Mutating a nanobody against an HxlR-type protein

The starting design is a nanobody (VHH) that sits on its target, an HTH hxlR-type domain-containing protein from Mycobacteriaceae, mainly through its CDR3 loop. All structures and outcomes here are computed predictions, and no binding has been measured.

Target sequence: MFVAGRHVRSRPVRDVCALQAVLAIISNKWVPAVFEHLSGATELSYGDLYRRINGASRKMLSATLRNLVRDGLVQRSPRTGPPPQRVYYRLTNLGRSLVDSLDGLHAWADSHVHVIEAARQPRAD

Starting nanobody: QVQLVESGGGVVQPGRSLRLSCAASGSLGSFLAIGWYRQAPGKQRELVASIEVEDDITNYADSVKGRFTISRDNSKNTMYLQMNSLKPEDTAVYYCYAEKEIDDDDDDPDIYVYWGQGTQVTVSS

In silico complex, binder last:
């Protein structure tokens, strides 16, 4: 309950190691692109992702996908049935929830990055 | 063009062992990944074990860890699945599989999956 006319809410100090682990995942420059394209589709083949992600080499995309699969954020599914068969990728439920959580950060960045950039300019004003 | 031929399946009692073999028509070193999937009646095909060829990283389904071992002999272009302490729930058709990157101007470049014909493993008393 707030008393004394000035609200001070005490928050527990959190262990930032978990946040830092997640930030490390998304700091890979190809991860946001993979998330963007998988968010817009039910699933995509490796080739679909490669063609949509401009500038990534095949080796870089493969490594990025491998790490996302290892972390449980993306699921890979080798397709069965008549040839030709391909490997498909989709966001897991965990991956979807992370992407949804990042939407808020994305919106904040869009609204405020110019303020941060202005503060970095060592000029009058 | 890639052929995979399984052998070694059969009917065994619980607690016994089987060793599956998969002979490939080409060099195992040319694949991105090789391994084994299985499909029980009424269930989806699921990963059992795999080798990521470049880094020689093995992966196992939780249900088989400690009981099954995947291995390969590059000189014979053959991979193996040693299945120990078999249980009735291991009953399934076992498929070897391989993944290869194809960059052919006449086809859509992608990662393609190749499957063997399957070999039945039945564990029953």
């Amino acid at each position: 309950m707030f008393v004394a006319g000035r609200h001070v809410r005490s928050r527990p100090v959190r262990d930032v190691c978990a946040l830092q682990a997640v930030l490390a995942i998304i700091s890979n420059k190809w991860v946001p692109a993979v998330f963007e394209h998988l968010s817009g589709a039910t699933e995509l083949s490796y080739g679909d992702l490669y063609r949509r992600i401009n500038g990534a080499s095949r080796k870089m995309l493969s490594a990025t996908l491998r790490n996302l699969v290892r972390d449980g954020l993306v699921q890979r599914s080798p397709r069965t049935g008549p040839p030709p068969q391909r490997v498909y990728y989709r966001l897991t439920n965990l991956g979807r929830s992370l992407v949804d959580s990042l939407d808020g950060l994305h919106a904040w960045a869009d609204s405020h990055v110019h303020v941060i950039e202005a503060a970095r300019q060592p000029r009058a004003d | 063009q890639v052929q995979l031929v399984e052998s070694g399946g059969g009917v065994v009692q619980p607690g016994r062992s089987l060793r599956l073999s998969c002979a490939a028509s080409g060099s195992l070193g040319s694949f991105l990944a090789i391994g084994w999937y299985r499909q029980a009646p009424g269930k989806q095909r699921e990963l059992v074990a795999s080798i990521e060829v470049e880094d020689d990283i093995t992966n196992y389904a939780d249900s088989v860890k400690g009981r099954f071992t995947i291995s390969r002999d590059n000189s014979k272009n053959t991979m193996y699945l040693q299945m120990n302490s078999l249980k009735p729930e291991d009953t399934a058709v076992y498929y070897c599989y391989a993944e290869k990157e194809i960059d052919d101007d006449d086809d859509d470049p992608d990662i393609y999956v190749y499957w063997g014909q399957g070999t039945q493993v039945t564990v029953s008393s």

Residues are numbered sequentially along each chain, not by an antibody scheme. Binder Ile111 and Val113 form backbone hydrogen bonds with target Val87 and Gln85, while framework Tyr37 and Trp115 rest against target Pro78. Acidic binder residues pair with target arginines: Glu52 with Arg66, Glu99 with Arg76, Glu101 and Asp103 with Arg58, and Asp110 with Arg86. Every mutation below is in the binder, and each step is compared with the best design so far.

Step 1 mutates Ile57 to Phe in CDR2, where isoleucine has no lasting contact with the target. The variant ranks better and is carried forward. The ring lies against target Arg70, binder Glu52 shifts its salt bridge from Arg66 to Arg70, and binder Glu54 and Asp55 pair with Arg66 and Arg70, respectively. Aromatic faces suit arginine, so both the ring and the new pairings probably help.

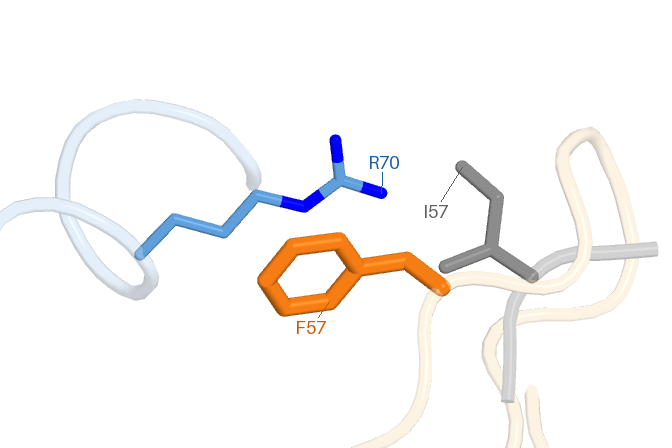
Ile57 to Phe beside target Arg70, with the old side chain gray, the new one orange and the target blue. Only one of the repeated predictions is pictured each time, with dashes for its possible hydrogen bonds; the text follows the consensus of the predictions, so the two can differ.

Step 2 changes Ile111 to Leu in CDR3, where isoleucine touches target Tyr46 and Val87. The result is a poorer predicted binder and is dropped. Leucine keeps those contacts and the backbone bond and also reaches target Tyr89, so the contacts do not explain the loss.

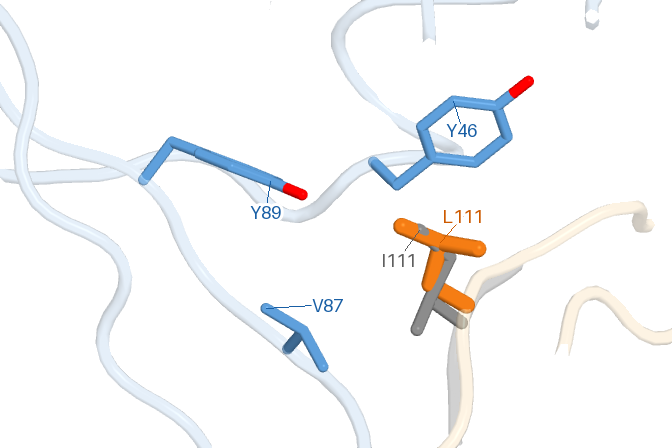
Ile111 to Leu with target Tyr46, Val87 and Tyr89.

Step 3 mutates Asp108 to Ser, at a CDR3 position that forms a salt bridge with target Arg51. The ranking is essentially unchanged, and aspartate stays. Serine only grazes Arg51, which suggests that this bridge contributes little.

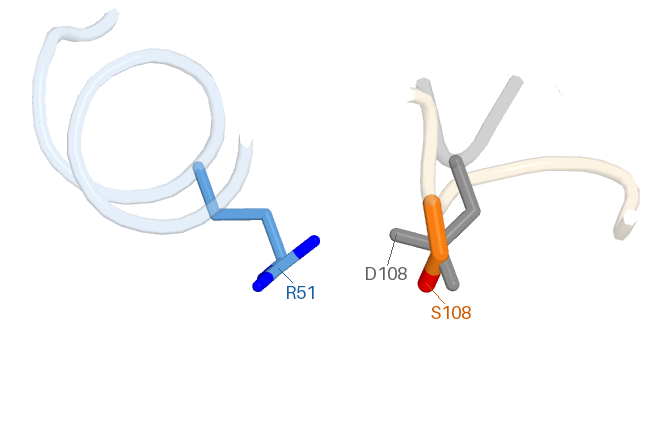
Asp108 to Ser near target Arg51.

Step 4 combines Gly29 to Ser, Glu52 to Thr, Phe57 to Tyr and Val113 to Ala. Gly29 has no stable target partner. Glu52 lies against target Arg66 and pairs with Arg70 and Arg76, Phe57 touches target Arg70, and Val113 touches target Pro78 and Gln85. The combination ranks far worse and is discarded. Thr52 loses the salt bridges, Ala113 retains only its backbone bond, Tyr57 still meets Arg70, and Ser29 stays uninvolved. The lost charge is a plausible cause, but this step cannot separate the mutations.

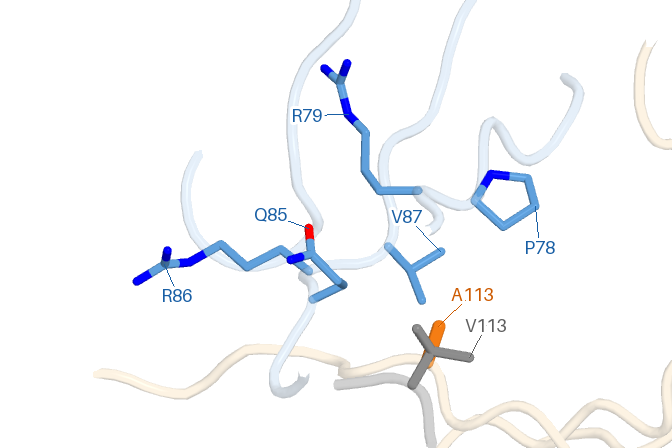
Val113 to Ala with target Pro78, Gln85 and Val87.

Step 5 makes the single mutation Glu52 to Met, replacing the CDR2 acid that pairs with target Arg70 and Arg76. It badly underperforms in silico. Methionine touches target Arg66 and Arg76 but cannot form salt bridges, and packing apparently does not substitute for charge here.

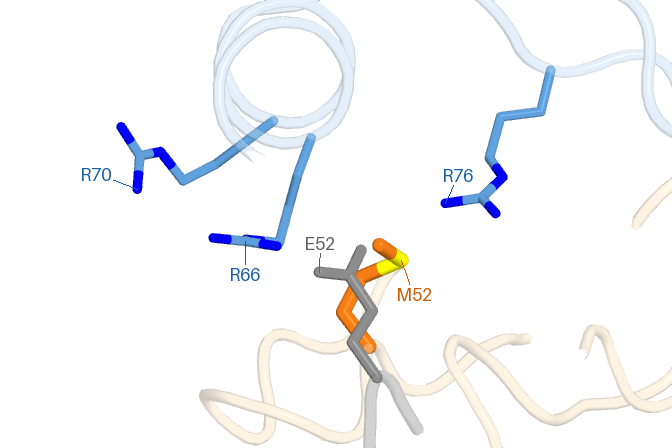
Glu52 to Met among target Arg66, Arg70 and Arg76.

Step 6 starts again from that bridging glutamate and changes Glu52 to Leu. This is predicted to weaken binding greatly, so glutamate stays. The nanobody can no longer be placed reliably on the target, consistent with the clustered arginines needing a negative partner.

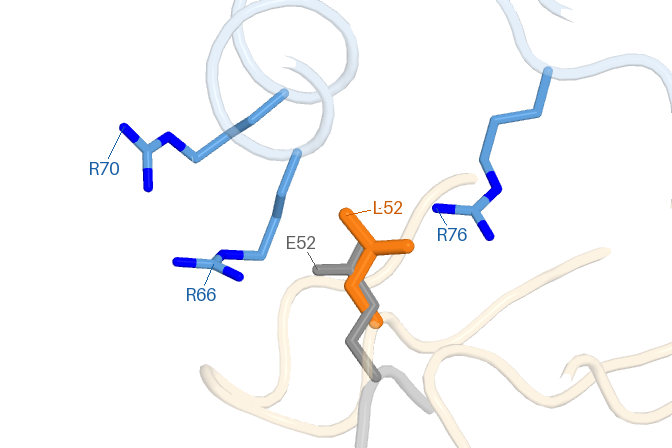
Glu52 to Leu with target Arg66, Arg70 and Arg76.

Step 7 takes Gly29 to Ser alone, at a CDR1 position outside the interface. The variant ranks about the same and is not kept. Serine finds no steady partner either, so it probably did not cause the drop in step 4.

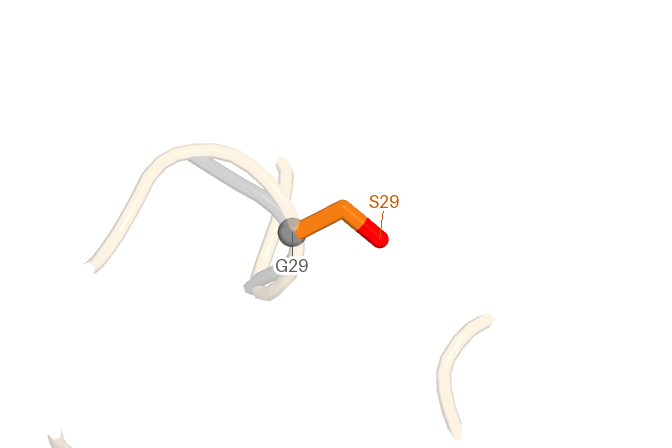
Gly29 to Ser, with no target residue close enough to draw.

Step 8 mutates Asp110 to Arg. This CDR3 aspartate pairs with target Arg86 and hydrogen-bonds to target Ser45 and the backbone of Tyr46 and Gly47. The variant is far inferior by the score and is rejected. Those bonds vanish, and a positive charge now sits beside Arg86. The site appears to need a small, negative hydrogen-bond acceptor.

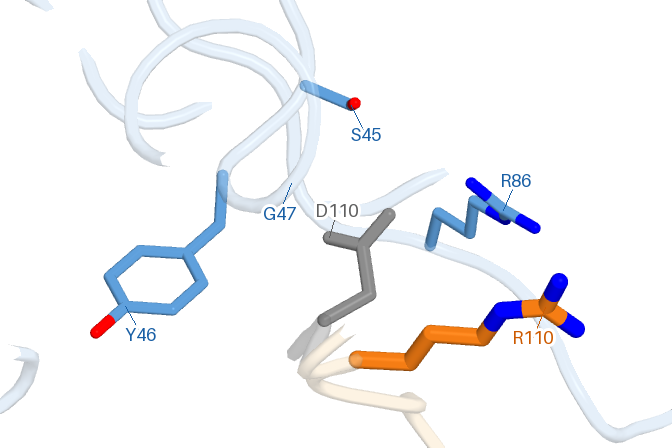
Asp110 to Arg with target Ser45, Tyr46, Gly47 and Arg86.

Step 9 changes Ile111 to Trp, at the contact with target Tyr46 and Val87. Predicted binding is about level, and isoleucine remains. Tryptophan adds contacts with target Ser62 and Tyr89, while binder Glu101 loses its bridge to target Arg58. There seems to be room for bulk, but the gains and loss may cancel.

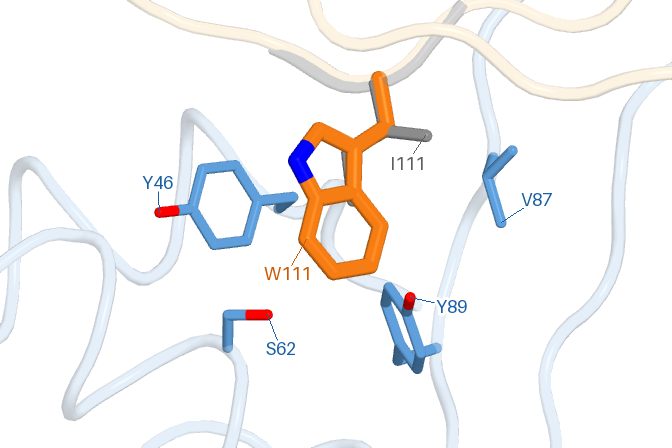
Ile111 to Trp with target Tyr46, Ser62, Val87 and Tyr89.

Step 10 isolates Val113 to Ala, shortening the CDR3 side chain that touches target Pro78 and Gln85. It outperforms the best design so far in silico and replaces it. Alanine keeps the backbone bond to Gln85. Binder Tyr97 now reaches Pro78, binder Tyr112 reaches Gln85, and binder Glu52 regains its bridge to target Arg66, although binder Trp115 stops packing against target Arg79. A smaller residue may let its neighbours settle closer.

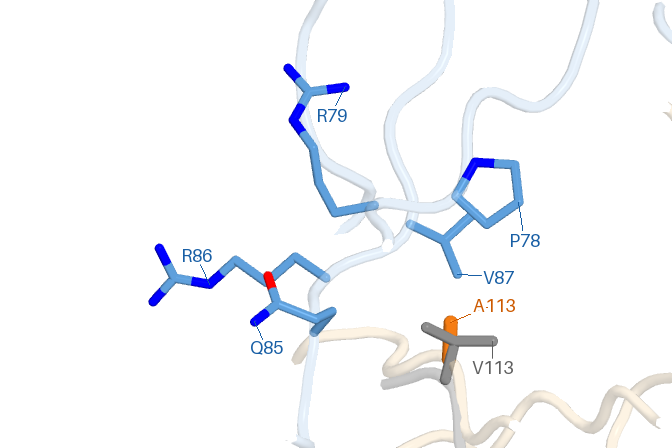
Val113 to Ala beside target Pro78, Arg79 and Gln85.

Step 11 combines Ala33 to Asn, Glu52 to Asp, Asp103 to Glu and Asp108 to Arg. Ala33, in CDR1, has no regular target contact. Glu52 pairs with target Arg66, Arg70 and Arg76, Asp103 with target Arg58, and Asp108 with target Arg51. The set is superior by the score, and all four mutations are kept. Asn33 touches Arg76, Asp52 bridges Arg70 and Arg76, and Glu103 still pairs with Arg58. Binder Arg108 sits near the like charge of Arg51, which is apparently tolerable. No single mutation can be given the credit.

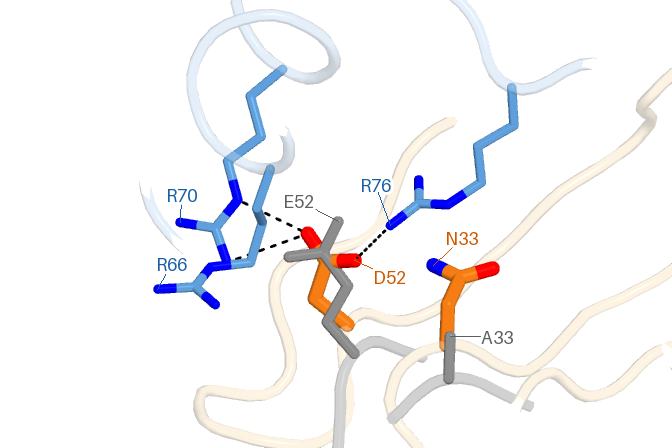
Glu52 to Asp and Ala33 to Asn with target Arg66, Arg70 and Arg76.

Step 12 mutates Glu99 to Tyr. This CDR3 glutamate pairs with target Arg76 and lies against target Val87. The variant is a much poorer predicted binder and is dropped. No dependable arrangement of the complex emerges, perhaps because the charge is lost, the ring is too bulky, or both.

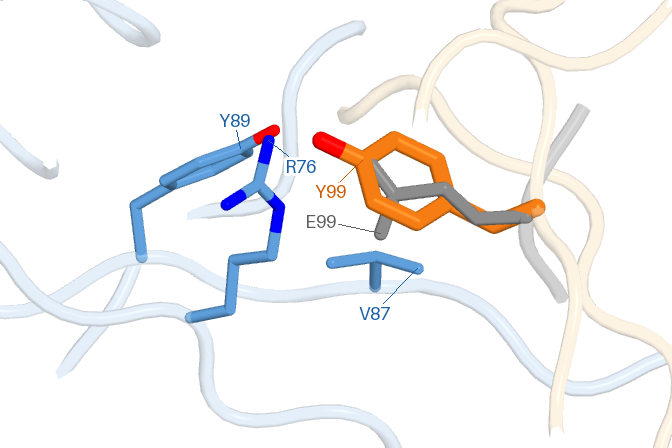
Glu99 to Tyr, laid onto the earlier design's pose, with target Arg76, Val87 and Tyr89.

Step 13 changes Asp55 to Glu, lengthening a CDR2 acid that pairs with target Arg70. It ranks worse, and aspartate stays. Glutamate loses that bridge and only brushes target Arg66, while binder Asp52 trades its bridges to target Arg70 and Arg76 for one to Arg66. The charge is unchanged, so side-chain length probably matters to this network.

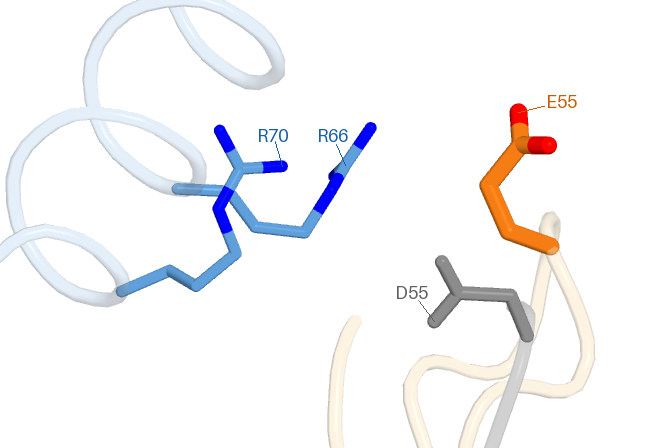
Asp55 to Glu with target Arg66 and Arg70.

Step 14 combines Asp52 to Tyr, Phe57 to Tyr, Glu103 to Ile and Asp110 to Arg. Beforehand, Asp52 pairs with target Arg70 and Arg76, Phe57 rests on Arg70, Glu103 pairs with target Arg58, and Asp110 with target Arg86. The variant ranks far worse and is discarded. Its position on the target is too uncertain to assign contacts. Removing several acids is the likely reason, in line with the earlier steps at positions 52 and 110.

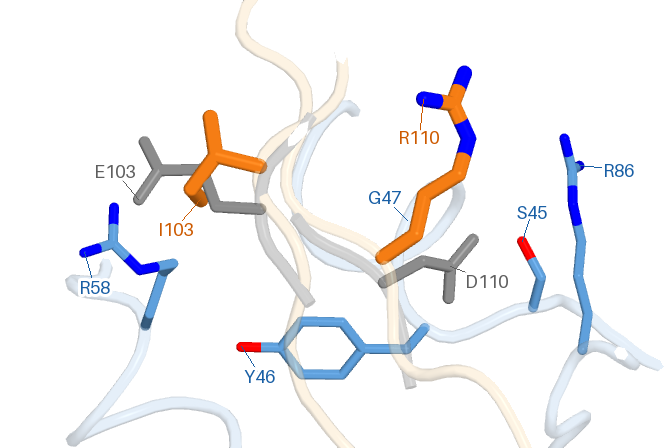
Asp110 to Arg and Glu103 to Ile with target Ser45, Arg58 and Arg86.

Step 15 mutates Ala113 to Val, where alanine makes only a backbone bond to target Gln85. The reversal is predicted to weaken binding and is not kept. Valine touches target Pro78, Gln85 and Val87, but target Arg76 loses its packing with binder Asn33 and Glu99 and its bridge to binder Asp52. As step 10 suggests, extra packing here may come at the expense of fit elsewhere.

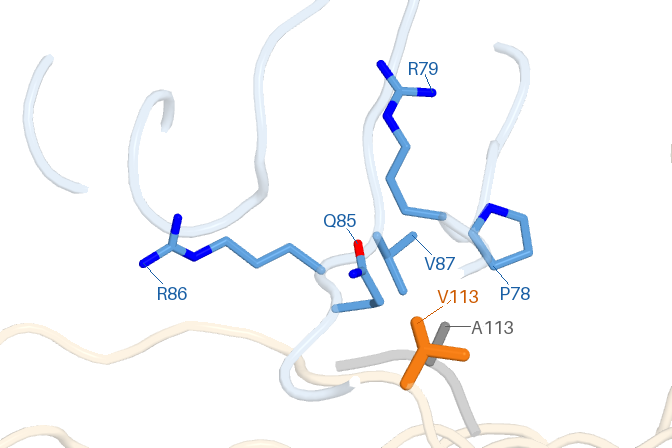
Ala113 to Val with target Pro78, Gln85 and Val87.

Step 16 changes Asp55 to Gln, replacing a salt-bridge partner of target Arg70 with a neutral amide. It underperforms in silico and is dropped. Glutamine hydrogen-bonds to target Asn67 instead, and binder Asp52 again leaves target Arg70 and Arg76 to pair with Arg66. Both longer side chains disturb the same network, so aspartate seems to fit it best.

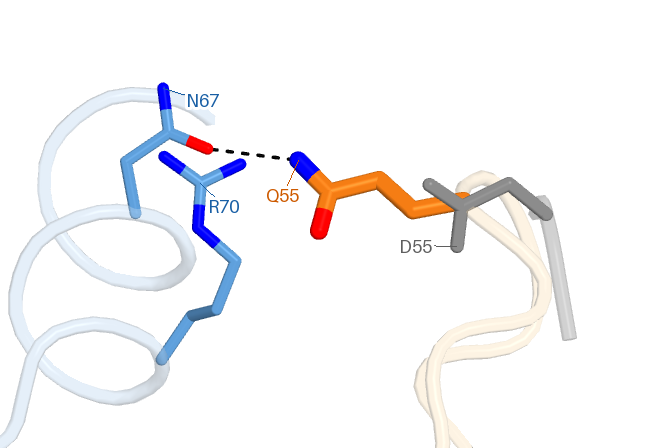
Asp55 to Gln with target Asn67 and Arg70.

The best design overall is that of step 11. It carries Ala33 to Asn, Glu52 to Asp, Ile57 to Phe, Asp103 to Glu, Asp108 to Arg and Val113 to Ala. It ranks far better than the start, and its interface is predicted with confidence.

Final nanobody: QVQLVESGGGVVQPGRSLRLSCAASGSLGSFLNIGWYRQAPGKQRELVASIDVEDDFTNYADSVKGRFTISRDNSKNTMYLQMNSLKPEDTAVYYCYAEKEIEDDDDRPDIYAYWGQGTQVTVSS

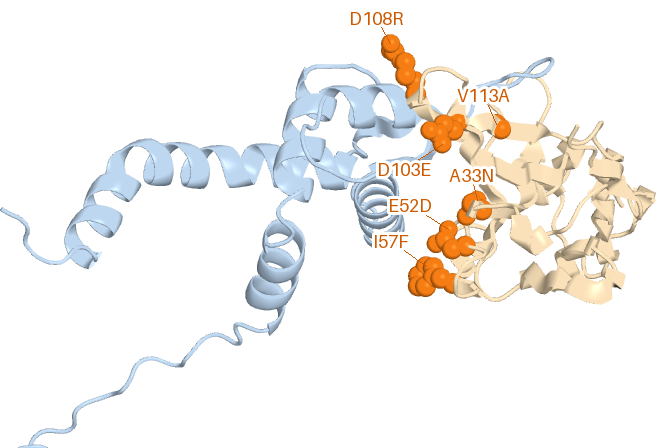
The final complex, with the target pale blue, the binder pale orange and side chains that differ from the start as orange spheres.

Against this arginine-rich surface, the predictions favor well-placed acids. Binder position 52 needs a carboxylate for target Arg70 and Arg76, position 55 an aspartate for Arg70, position 99 a glutamate for Arg76, and position 110 an aspartate for target Arg86 and the segment around Ser45. Acids at 101 and 103 meet target Arg58, though neither is tested alone, while the acid at 108 appears dispensable.

The predictions also favor phenylalanine at binder position 57 against target Arg70, and backbone pairing through positions 111 and 113, with isoleucine sufficient at the former and alanine preferred at the latter. Binder Tyr37, Tyr97 and Trp115 cover target Pro78. What to avoid is an uncharged residue at 52, tyrosine at 99, a positive charge at 110, a longer side chain at 55, leucine at 111 and added bulk at 113.